# Fitting a helical minibinder to an FMN reductase-like domain

This site poses a problem of mixed chemistry: a helix bearing alanines, threonines and a tryptophan lies among loops with charged side chains and exposed backbone. A binder has to cover the nonpolar surface while leaving polar groups with partners or access to water. The target was an NADPH-dependent FMN reductase-like domain-containing protein from Actinomycetota.

Target sequence: MSATLLIVHHTPSPHCHEMFEAVLAGATAPDIEGVEVLRRPALTVSPAEMLAADGYLLGTPANLGYISGALKHAFDCAYYQLLDATKGRPFGVYLHGNEGTEGAERALAGITGGLGWQRAADTVVVSGKPTKADLEACWNLGATVAATLMD

The starting design, a minibinder of 92 residues, faced the site with its third and fourth helices.

Starting sequence: MSKSLKKKIKESSARAIANLDNPKVIFMVEEVAEAEEVNTAKRLIAETIRALILLIRESKAAGASPQRMKNYRNALKILLKLQIDIIAEAEQ

Predicted complex (target, then binder):
Amino acid sequence: MSATLLIVHHTPSPHCHEMFEAVLAGATAPDIEGVEVLRRPALTVSPAEMLAADGYLLGTPANLGYISGALKHAFDCAYYQLLDATKGRPFGVYLHGNEGTEGAERALAGITGGLGWQRAADTVVVSGKPTKADLEACWNLGATVAATLMD
Amino acid sequence: MSKSLKKKIKESSARAIANLDNPKVIFMVEEVAEAEEVNTAKRLIAETIRALILLIRESKAAGASPQRMKNYRNALKILLKLQIDIIAEAEQ
Repeated sequence: MSATLLIVHHTPSPHCHEMFEAVLAGATAPDIEGVEVLRRPALTVSPAEMLAADGYLLGTPANLGYISGALKHAFDCAYYQLLDATKGRPFGVYLHGNEGTEGAERALAGITGGLGWQRAADTVVVSGKPTKADLEACWNLGATVAATLMD
Repeated sequence: MSKSLKKKIKESSARAIANLDNPKVIFMVEEVAEAEEVNTAKRLIAETIRALILLIRESKAAGASPQRMKNYRNALKILLKLQIDIIAEAEQ
């Protein structure tokens, strides 16, 4: 049975969408074998899906200095179910913001730290329109986290 | 950077290099092996992993042998595990 990488994302804008598509393309690269990639909007992902995944990619805008309410909600619903069951699972993060992103970074570091997840790649942070280099970083993020799950 | 991590970096780099035959990627792994500070190691290994992923894609498209592809994937696994350790120390 293949490992499962779950992308939990809030993608409200074209810029977030460009980043999401690049991350998805990296995570599903054909040279990465034995990894099934599931993608779920943060608003509709279930605690059961989060519990069952072997690794995670978290995508959110950093508007208003924080993570999306949808992503926070997903964790609020699932936190105690995940707490002692998912320790050590690898994750990565991509953020889009037109202003500062520190609040969003801090919030996710606190949540994932509390869950004991392992950061498998540096967070990709993009401001404004994603450049070619930004989208390449998103692709590499997806590929890197997916590759950590290969058998 | 801790002595434990420096040792792990050197050992893992040597194991990864044993699986590689591309001079550019070998040089990049050697630069990781010689890093003195954790944030330098973090930047260099991320760049090296990206280069190796691209090498794997290019080599597959060019019809590289199954053994060569297996070796490259082994090197990638070694570097990915090392990156997790480097990131974890950088966050402390």

All structures and binding outcomes here were computed, and none was measured. Each candidate was made from, and compared with, the baseline, meaning the best design up to that point. Changes always refer to binder residues.

## 1. K42I+R57Y

In helix 3, Lys42 formed a salt bridge with the target's Asp122, and Arg57 lay against the target's Trp139. With K42I+R57Y in place, predicted binding was far weaker than for the baseline. No reliable bound arrangement emerged. Isoleucine cannot keep the salt bridge, a plausible cost, although the tyrosine may also have contributed.

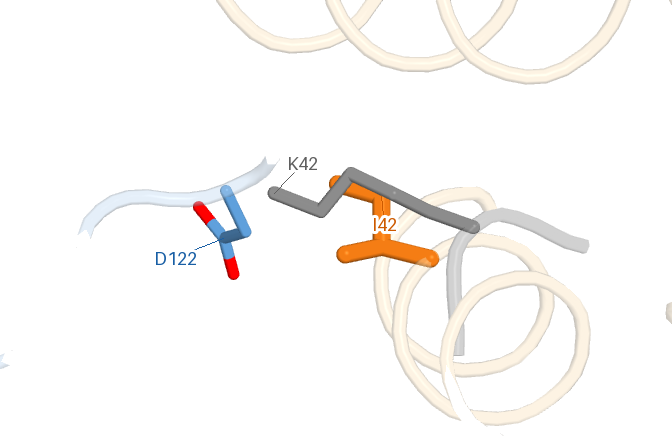
K42I beside target Asp122, with the old side chain gray, the new one orange and the target blue. Dashes in these pictures mark polar contacts in a single prediction; the description keeps to bonds found in a majority of the models.

## 2. I84W

Ile84, in helix 4, rested against the target's loop residues Gln118 and Ala120. Against the baseline, the I84W variant lost heavily on predicted affinity. It could not be placed on the target with confidence, perhaps because an indole ring needed more room than the loop allowed.

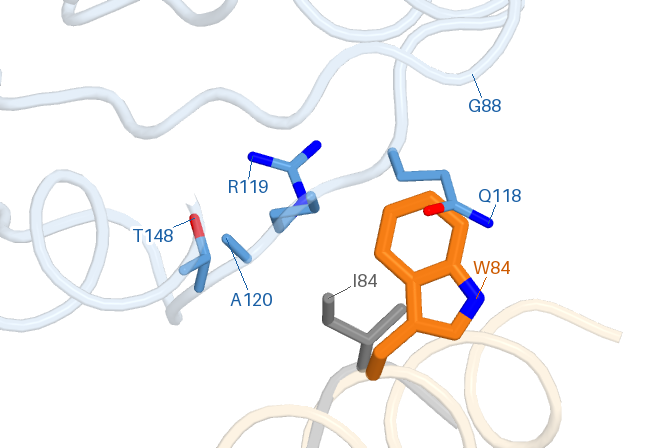
I84W laid onto the earlier design's pose, near target Gln118, Arg119, Ala120 and Thr148.

## 3. K77R

Lys77, in helix 4, donated a hydrogen bond to the backbone of the target's Asp151. The K77R variant's modelled grip was looser than before. Arginine kept the positive charge but only grazed Asp151, suggesting that its broad guanidinium group suited this backbone contact less well than lysine's compact amine.

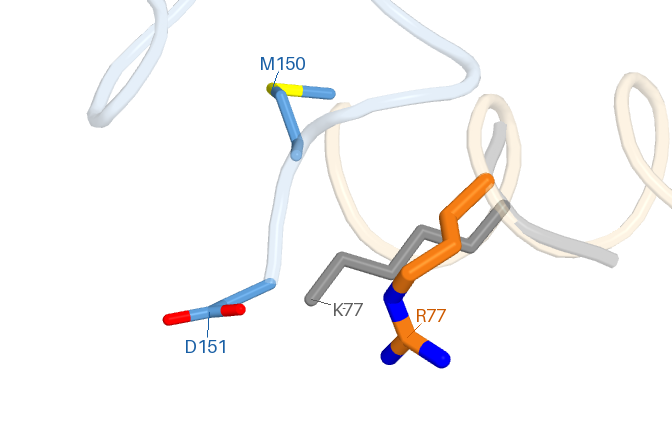
K77R beside target Met150 and Asp151.

## 4. R50D+K60R

In helix 3, Arg50 lay against the target's Asn140, while Lys60 hardly reached the target's Pro30 and Asp31. With R50D+K60R in place, computed binding was far stronger, and this candidate became the baseline.

Asp50 still touched Asn140, and Arg60 settled against both loop residues, forming a salt bridge with Asp31. The added loop contact may have helped, as may a shorter side chain able to accept a hydrogen bond from asparagine. Neither change was tested alone.

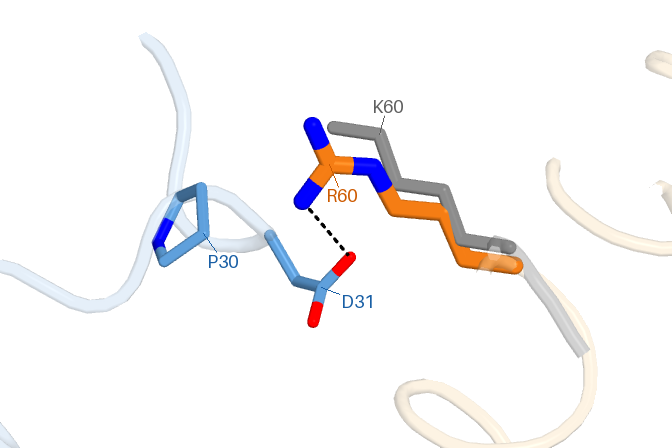
K60R beside target Pro30 and Asp31.

## 5. D50Y+K77W

Asp50 touched the target's Asn140, and Lys77 hydrogen-bonded to the target's backbone at Asp151. Against the baseline, D50Y+K77W lost by a wide margin on predicted affinity. Tyr50 remained against Asn140, but Trp77 merely brushed the target's Met150. The missing backbone bond was one likely cost, and aromatic bulk at either position could have been another.

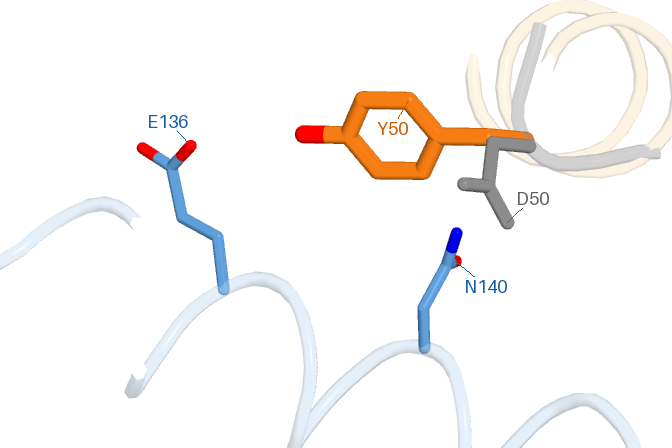
D50Y beside target Glu136 and Asn140.

## 6. L80F

Leu80, in helix 4, sat against Ala147 on the target's helix. The L80F variant's predicted grip was much looser than before. Modelling gave no dependable complex. The two helices probably approached too closely here to accommodate a rigid phenyl ring.

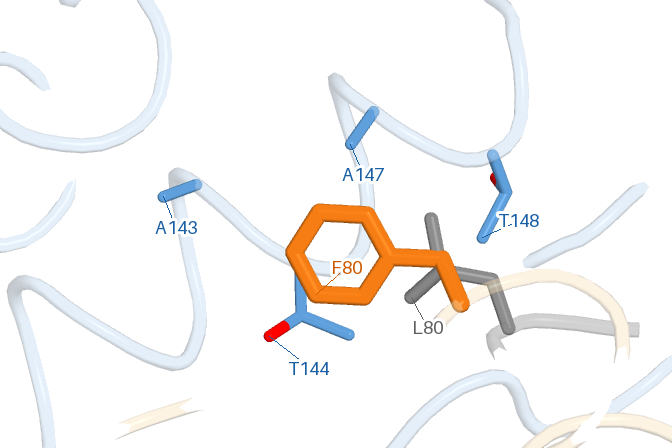
L80F beside target Ala143, Thr144, Ala147 and Thr148.

## 7. I87W

Ile87, toward the end of helix 4, contacted the target's Arg119 and Ala121. With I87W in place, binding was expected to be far weaker than for the baseline. The binder's placement became uncertain. Tryptophan offered plenty of nonpolar surface, but presumably in a shape too large for this stretch of loop.

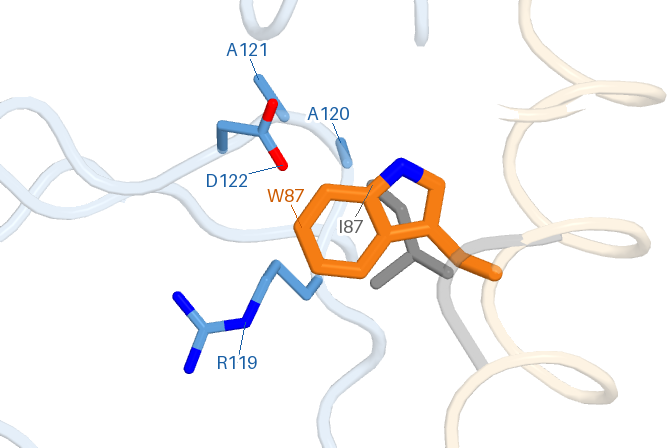
I87W beside target Arg119, Ala120, Ala121 and Asp122.

## 8. I84V+I87L

Between them, the binder's Ile84 and Ile87 covered the target loop from Gln118 to Ala121. Against the baseline, I84V+I87L fell far behind on computed affinity. No convincing bound structure was found. Valine removes a carbon and leucine moves a branch, so exact shape seemed to matter at one or both positions, beyond simple hydrophobicity.

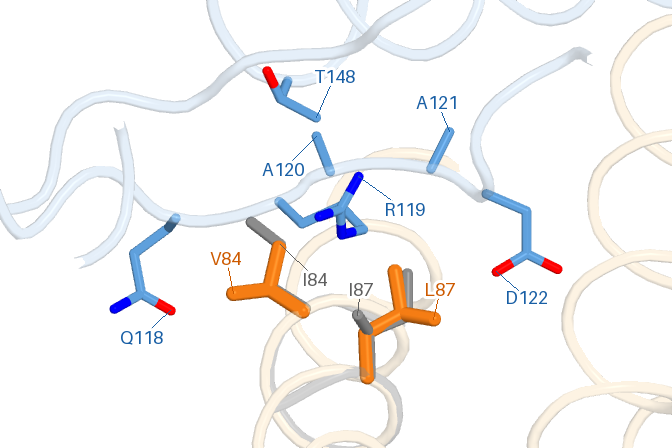
I84V and I87L beside target Gln118 through Asp122 and Thr148.

## 9. R57H+R73L

Arg57 leaned on the target's Trp139, and Arg73, in helix 4, on the target's Met150. The R57H+R73L variant's modelled grip was far looser than before. Its contacts could not be assigned reliably. Both changes shortened a side chain and reduced positive charge near an acidic surface, so either could have been responsible.

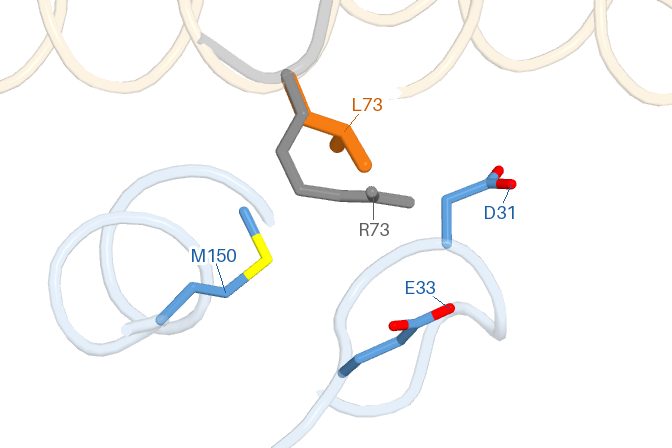
R73L laid onto the earlier design's pose, near target Asp31, Glu33 and Met150.

## 10. I56V+E91V

Ile56, in helix 3, touched the target's Asp31, while Glu91, at the end of helix 4, formed a salt bridge with the target's Arg119. With I56V+E91V in place, predicted binding was much weaker than for the baseline. There was no trustworthy complex to inspect. Removing the charge that paired with Arg119 was a plausible cause, though trimming Ile56 could also have mattered.

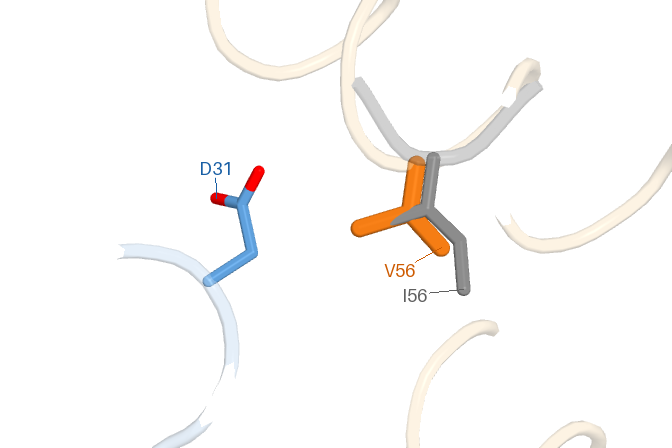
I56V beside target Asp31.

## 11. I53L+K81R

Ile53, in helix 3, rested on the target's Trp139, whereas Lys81, in helix 4, had no consistent partner on the target. Against the baseline, I53L+K81R won on predicted affinity, and both changes were carried forward.

Leu53 now lay against the target's Ala143, and Arg81 lightly touched the target's Gln118. Leucine's branching may have fitted the target helix better, or arginine's reach may have helped, but these modest contact differences did not settle the cause.

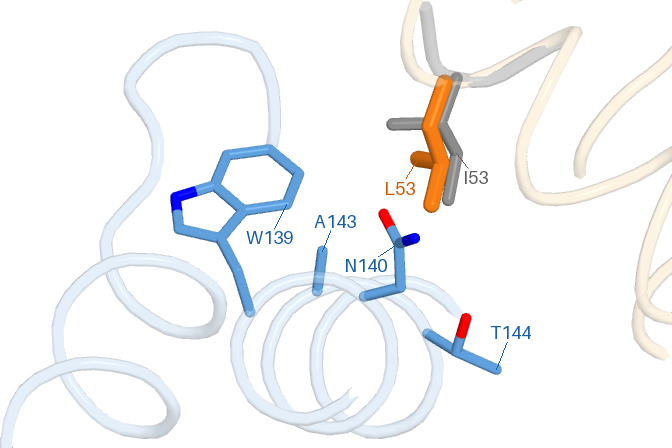
I53L beside target Trp139, Asn140, Ala143 and Thr144.

## 12. I87Q

In the new baseline, Ile87 still lay against the target's Arg119 and Ala121. The I87Q variant's computed grip was far looser than before.

Gln87 only skimmed the target's Gln118 and Arg119. Elsewhere, the binder lost the Lys42 salt bridge to target Asp122, the Leu80 contact with target Thr144 and the Gln83 hydrogen bond to the backbone of target Ala120. A new salt bridge from Arg57 to target Glu136 did not compensate. Isoleucine's nonpolar fit apparently helped hold the surrounding contacts in place.

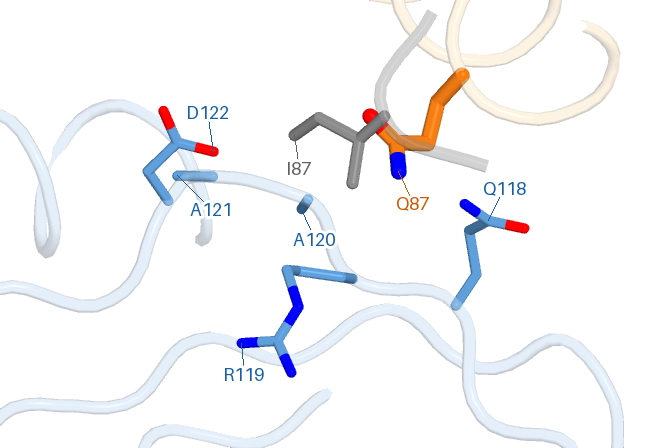
I87Q beside the target loop from Gln118 to Asp122.

## 13. L80A

Leu80 was in contact with Thr144 and Ala147 on the target's helix. With L80A in place, predicted binding was stronger, and this candidate became the baseline.

Ala80 nestled against the target's Ala147 and Thr148. The binder's Ile49, Leu53 and Arg73 also gained contacts with the target's Thr144, Trp139 and Asp31, respectively. A smaller side chain probably let the helices seat more closely, which would also account for the poor result with phenylalanine.

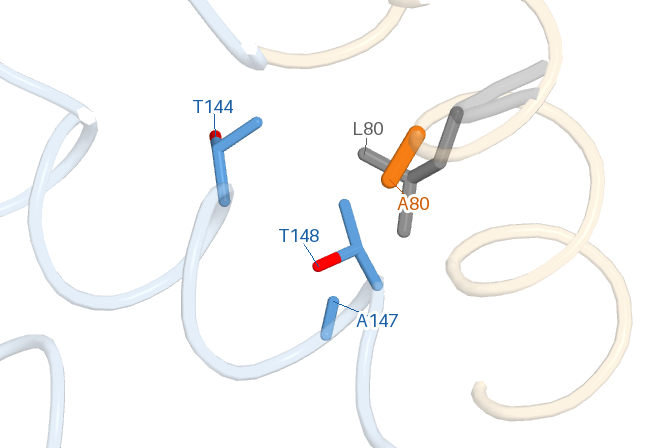
L80A beside target Thr144, Ala147 and Thr148.

## 14. R60K+A80H

Arg60 lay on the target's Pro30 and paired with its Asp31, while Ala80 met the target's Ala147 and Thr148. Against the baseline, R60K+A80H lost heavily on modelled affinity. No binding mode was well supported. Crowding by the histidine ring seemed the likelier cause, given L80F, but the return to lysine was not tested separately.

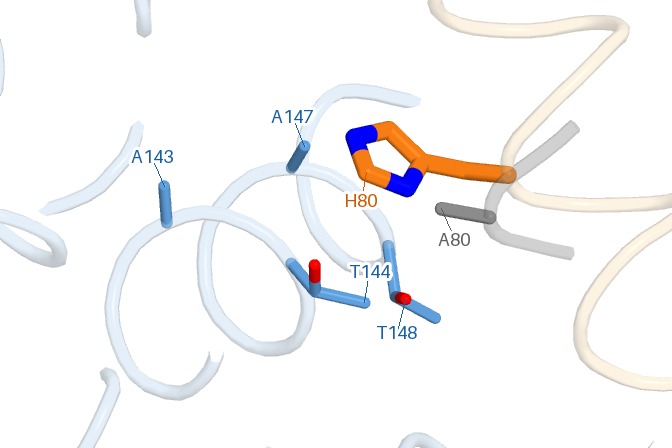
A80H beside target Ala143, Thr144, Ala147 and Thr148.

## 15. K77F+I87G

Lys77 touched the target's Met150 and Asp151, bonding to the latter's backbone, and Ile87 covered the target's Arg119 and Ala121. The K77F+I87G variant's predicted grip was much looser than before.

The binder shifted, leaving Phe77 against the target's Thr148 and Met150 and Gly87 without a lasting contact. Ala80 left target Ala147, and Arg81 lost a hydrogen bond it had been making to the backbone of target Met150. Disturbing two attachment points probably unseated helix 4, and glycine may also have made it less stable.

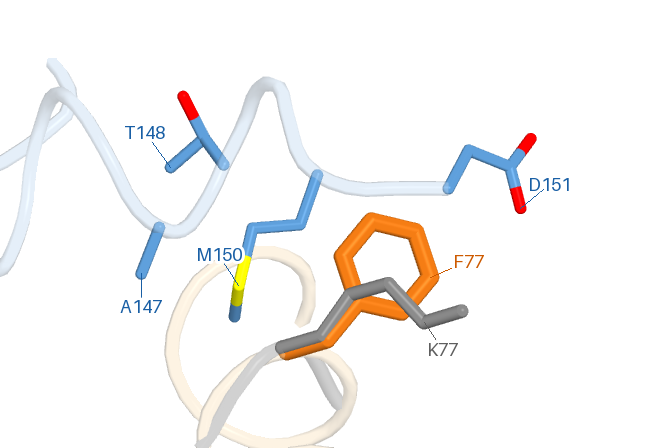
K77F beside target Ala147, Thr148, Met150 and Asp151.

## 16. I49L+R60G

In helix 3, Ile49 rested on the target's Thr144, and Arg60 engaged the target's Pro30 and Asp31. With I49L+R60G in place, computed binding was about the same as for the baseline, which was kept.

Leu49 scarcely reached Thr144 and Gly60 had no stable partner, while the binder's Leu76 gained a contact with target Met150. That contact may have offset the losses, or the Arg60 salt bridge may have been worth little. This cautioned against crediting candidate 4 to arginine alone.

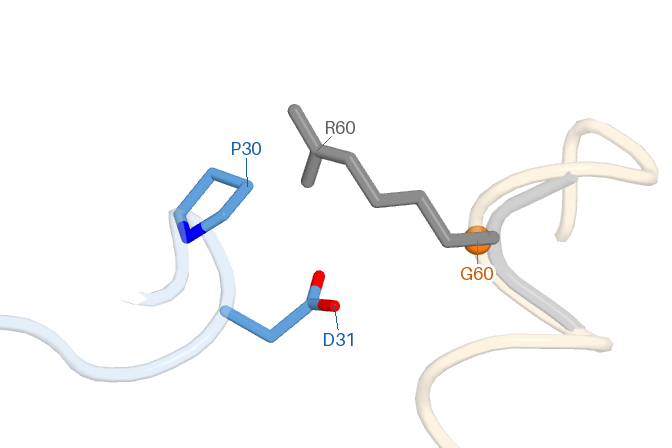
R60G beside target Pro30 and Asp31.

## 17. K77R

This change recurred on a baseline in which Lys77 touched the target's Met150 and Asp151 and kept its backbone hydrogen bond. The K77R variant tied on predicted affinity and was not carried forward. Arg77 retained only the Met150 contact, and the binder's Leu76 also met that methionine. The extra packing may have covered a loss that had been costly in candidate 3.

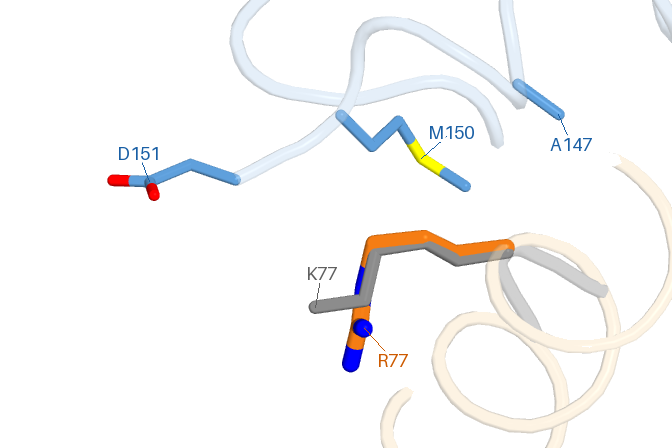
K77R beside target Ala147, Met150 and Asp151.

## 18. A80P

Ala80 sat against the target's Ala147 and Thr148. The A80P variant's modelled grip was neither clearly tighter nor looser than before, so the baseline stood.

Pro80 touched the target's Thr144 and Ala147, Arg73 gained a salt bridge with target Asp31, and Leu76 reached target Met150. Proline usually strains a helix, but its compactness and these added contacts may have balanced that cost.

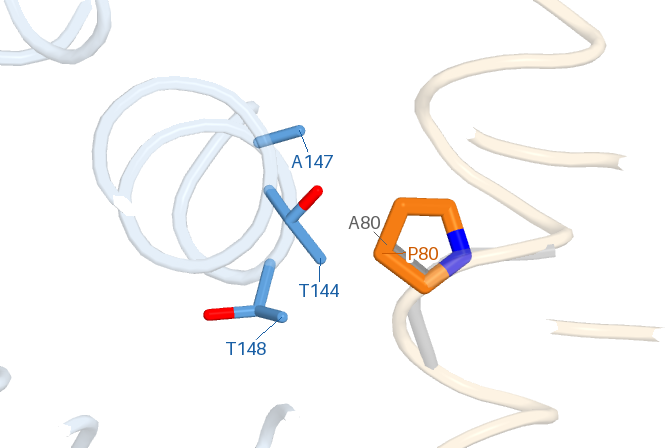
A80P beside target Thr144, Ala147 and Thr148.

## The best design and what the target favored

Candidate 13 was the best overall, carrying R50D+I53L+K60R+L80A+K81R. Its predicted binding was far stronger than that of the start, and its interface was modelled with confidence.

Final sequence: MSKSLKKKIKESSARAIANLDNPKVIFMVEEVAEAEEVNTAKRLIAETIDALLLLIRESRAAGASPQRMKNYRNALKILARLQIDIIAEAEQ

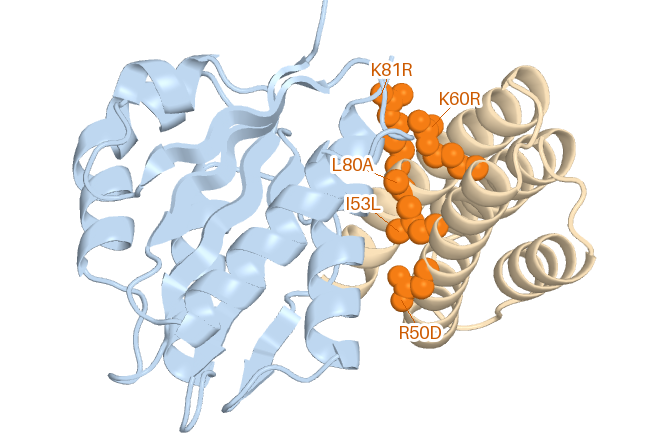
The final complex, with the target pale blue, the binder pale orange and side chains that differ from the start as orange spheres.

The predictions favored close-fitting nonpolar side chains at the center. Binder position 80 did best with a compact residue against the target's Ala147 and Thr148. Isoleucines at 84 and 87 suited the target loop from Gln118 to Ala121, and every candidate that replaced either fared far worse. Leu53, adopted together with Arg81, covered the target's Trp139, Asn140 and Ala143.

Around this center, the favored design matched polar groups. Its Lys42, Arg57, Arg73 and Glu91 formed salt bridges with the target's Asp122, Glu136, Glu33 and Arg119, respectively, and its Asp50 hydrogen-bonded to target Asn140. The target's backbone took hydrogen bonds from the binder's Lys77, Arg81 and Gln83. Most of these contacts were never tested singly, and the bridge from Arg60 to target Asp31 appeared dispensable in one setting.

The predictions argued against aromatic rings at binder positions 80, 84 and 87, and against polar glutamine at 87. Less certainly, because the changes came in pairs, they also disfavored aromatics at 50, 57 and 77 and removal of the charges at 42, 73 and 91.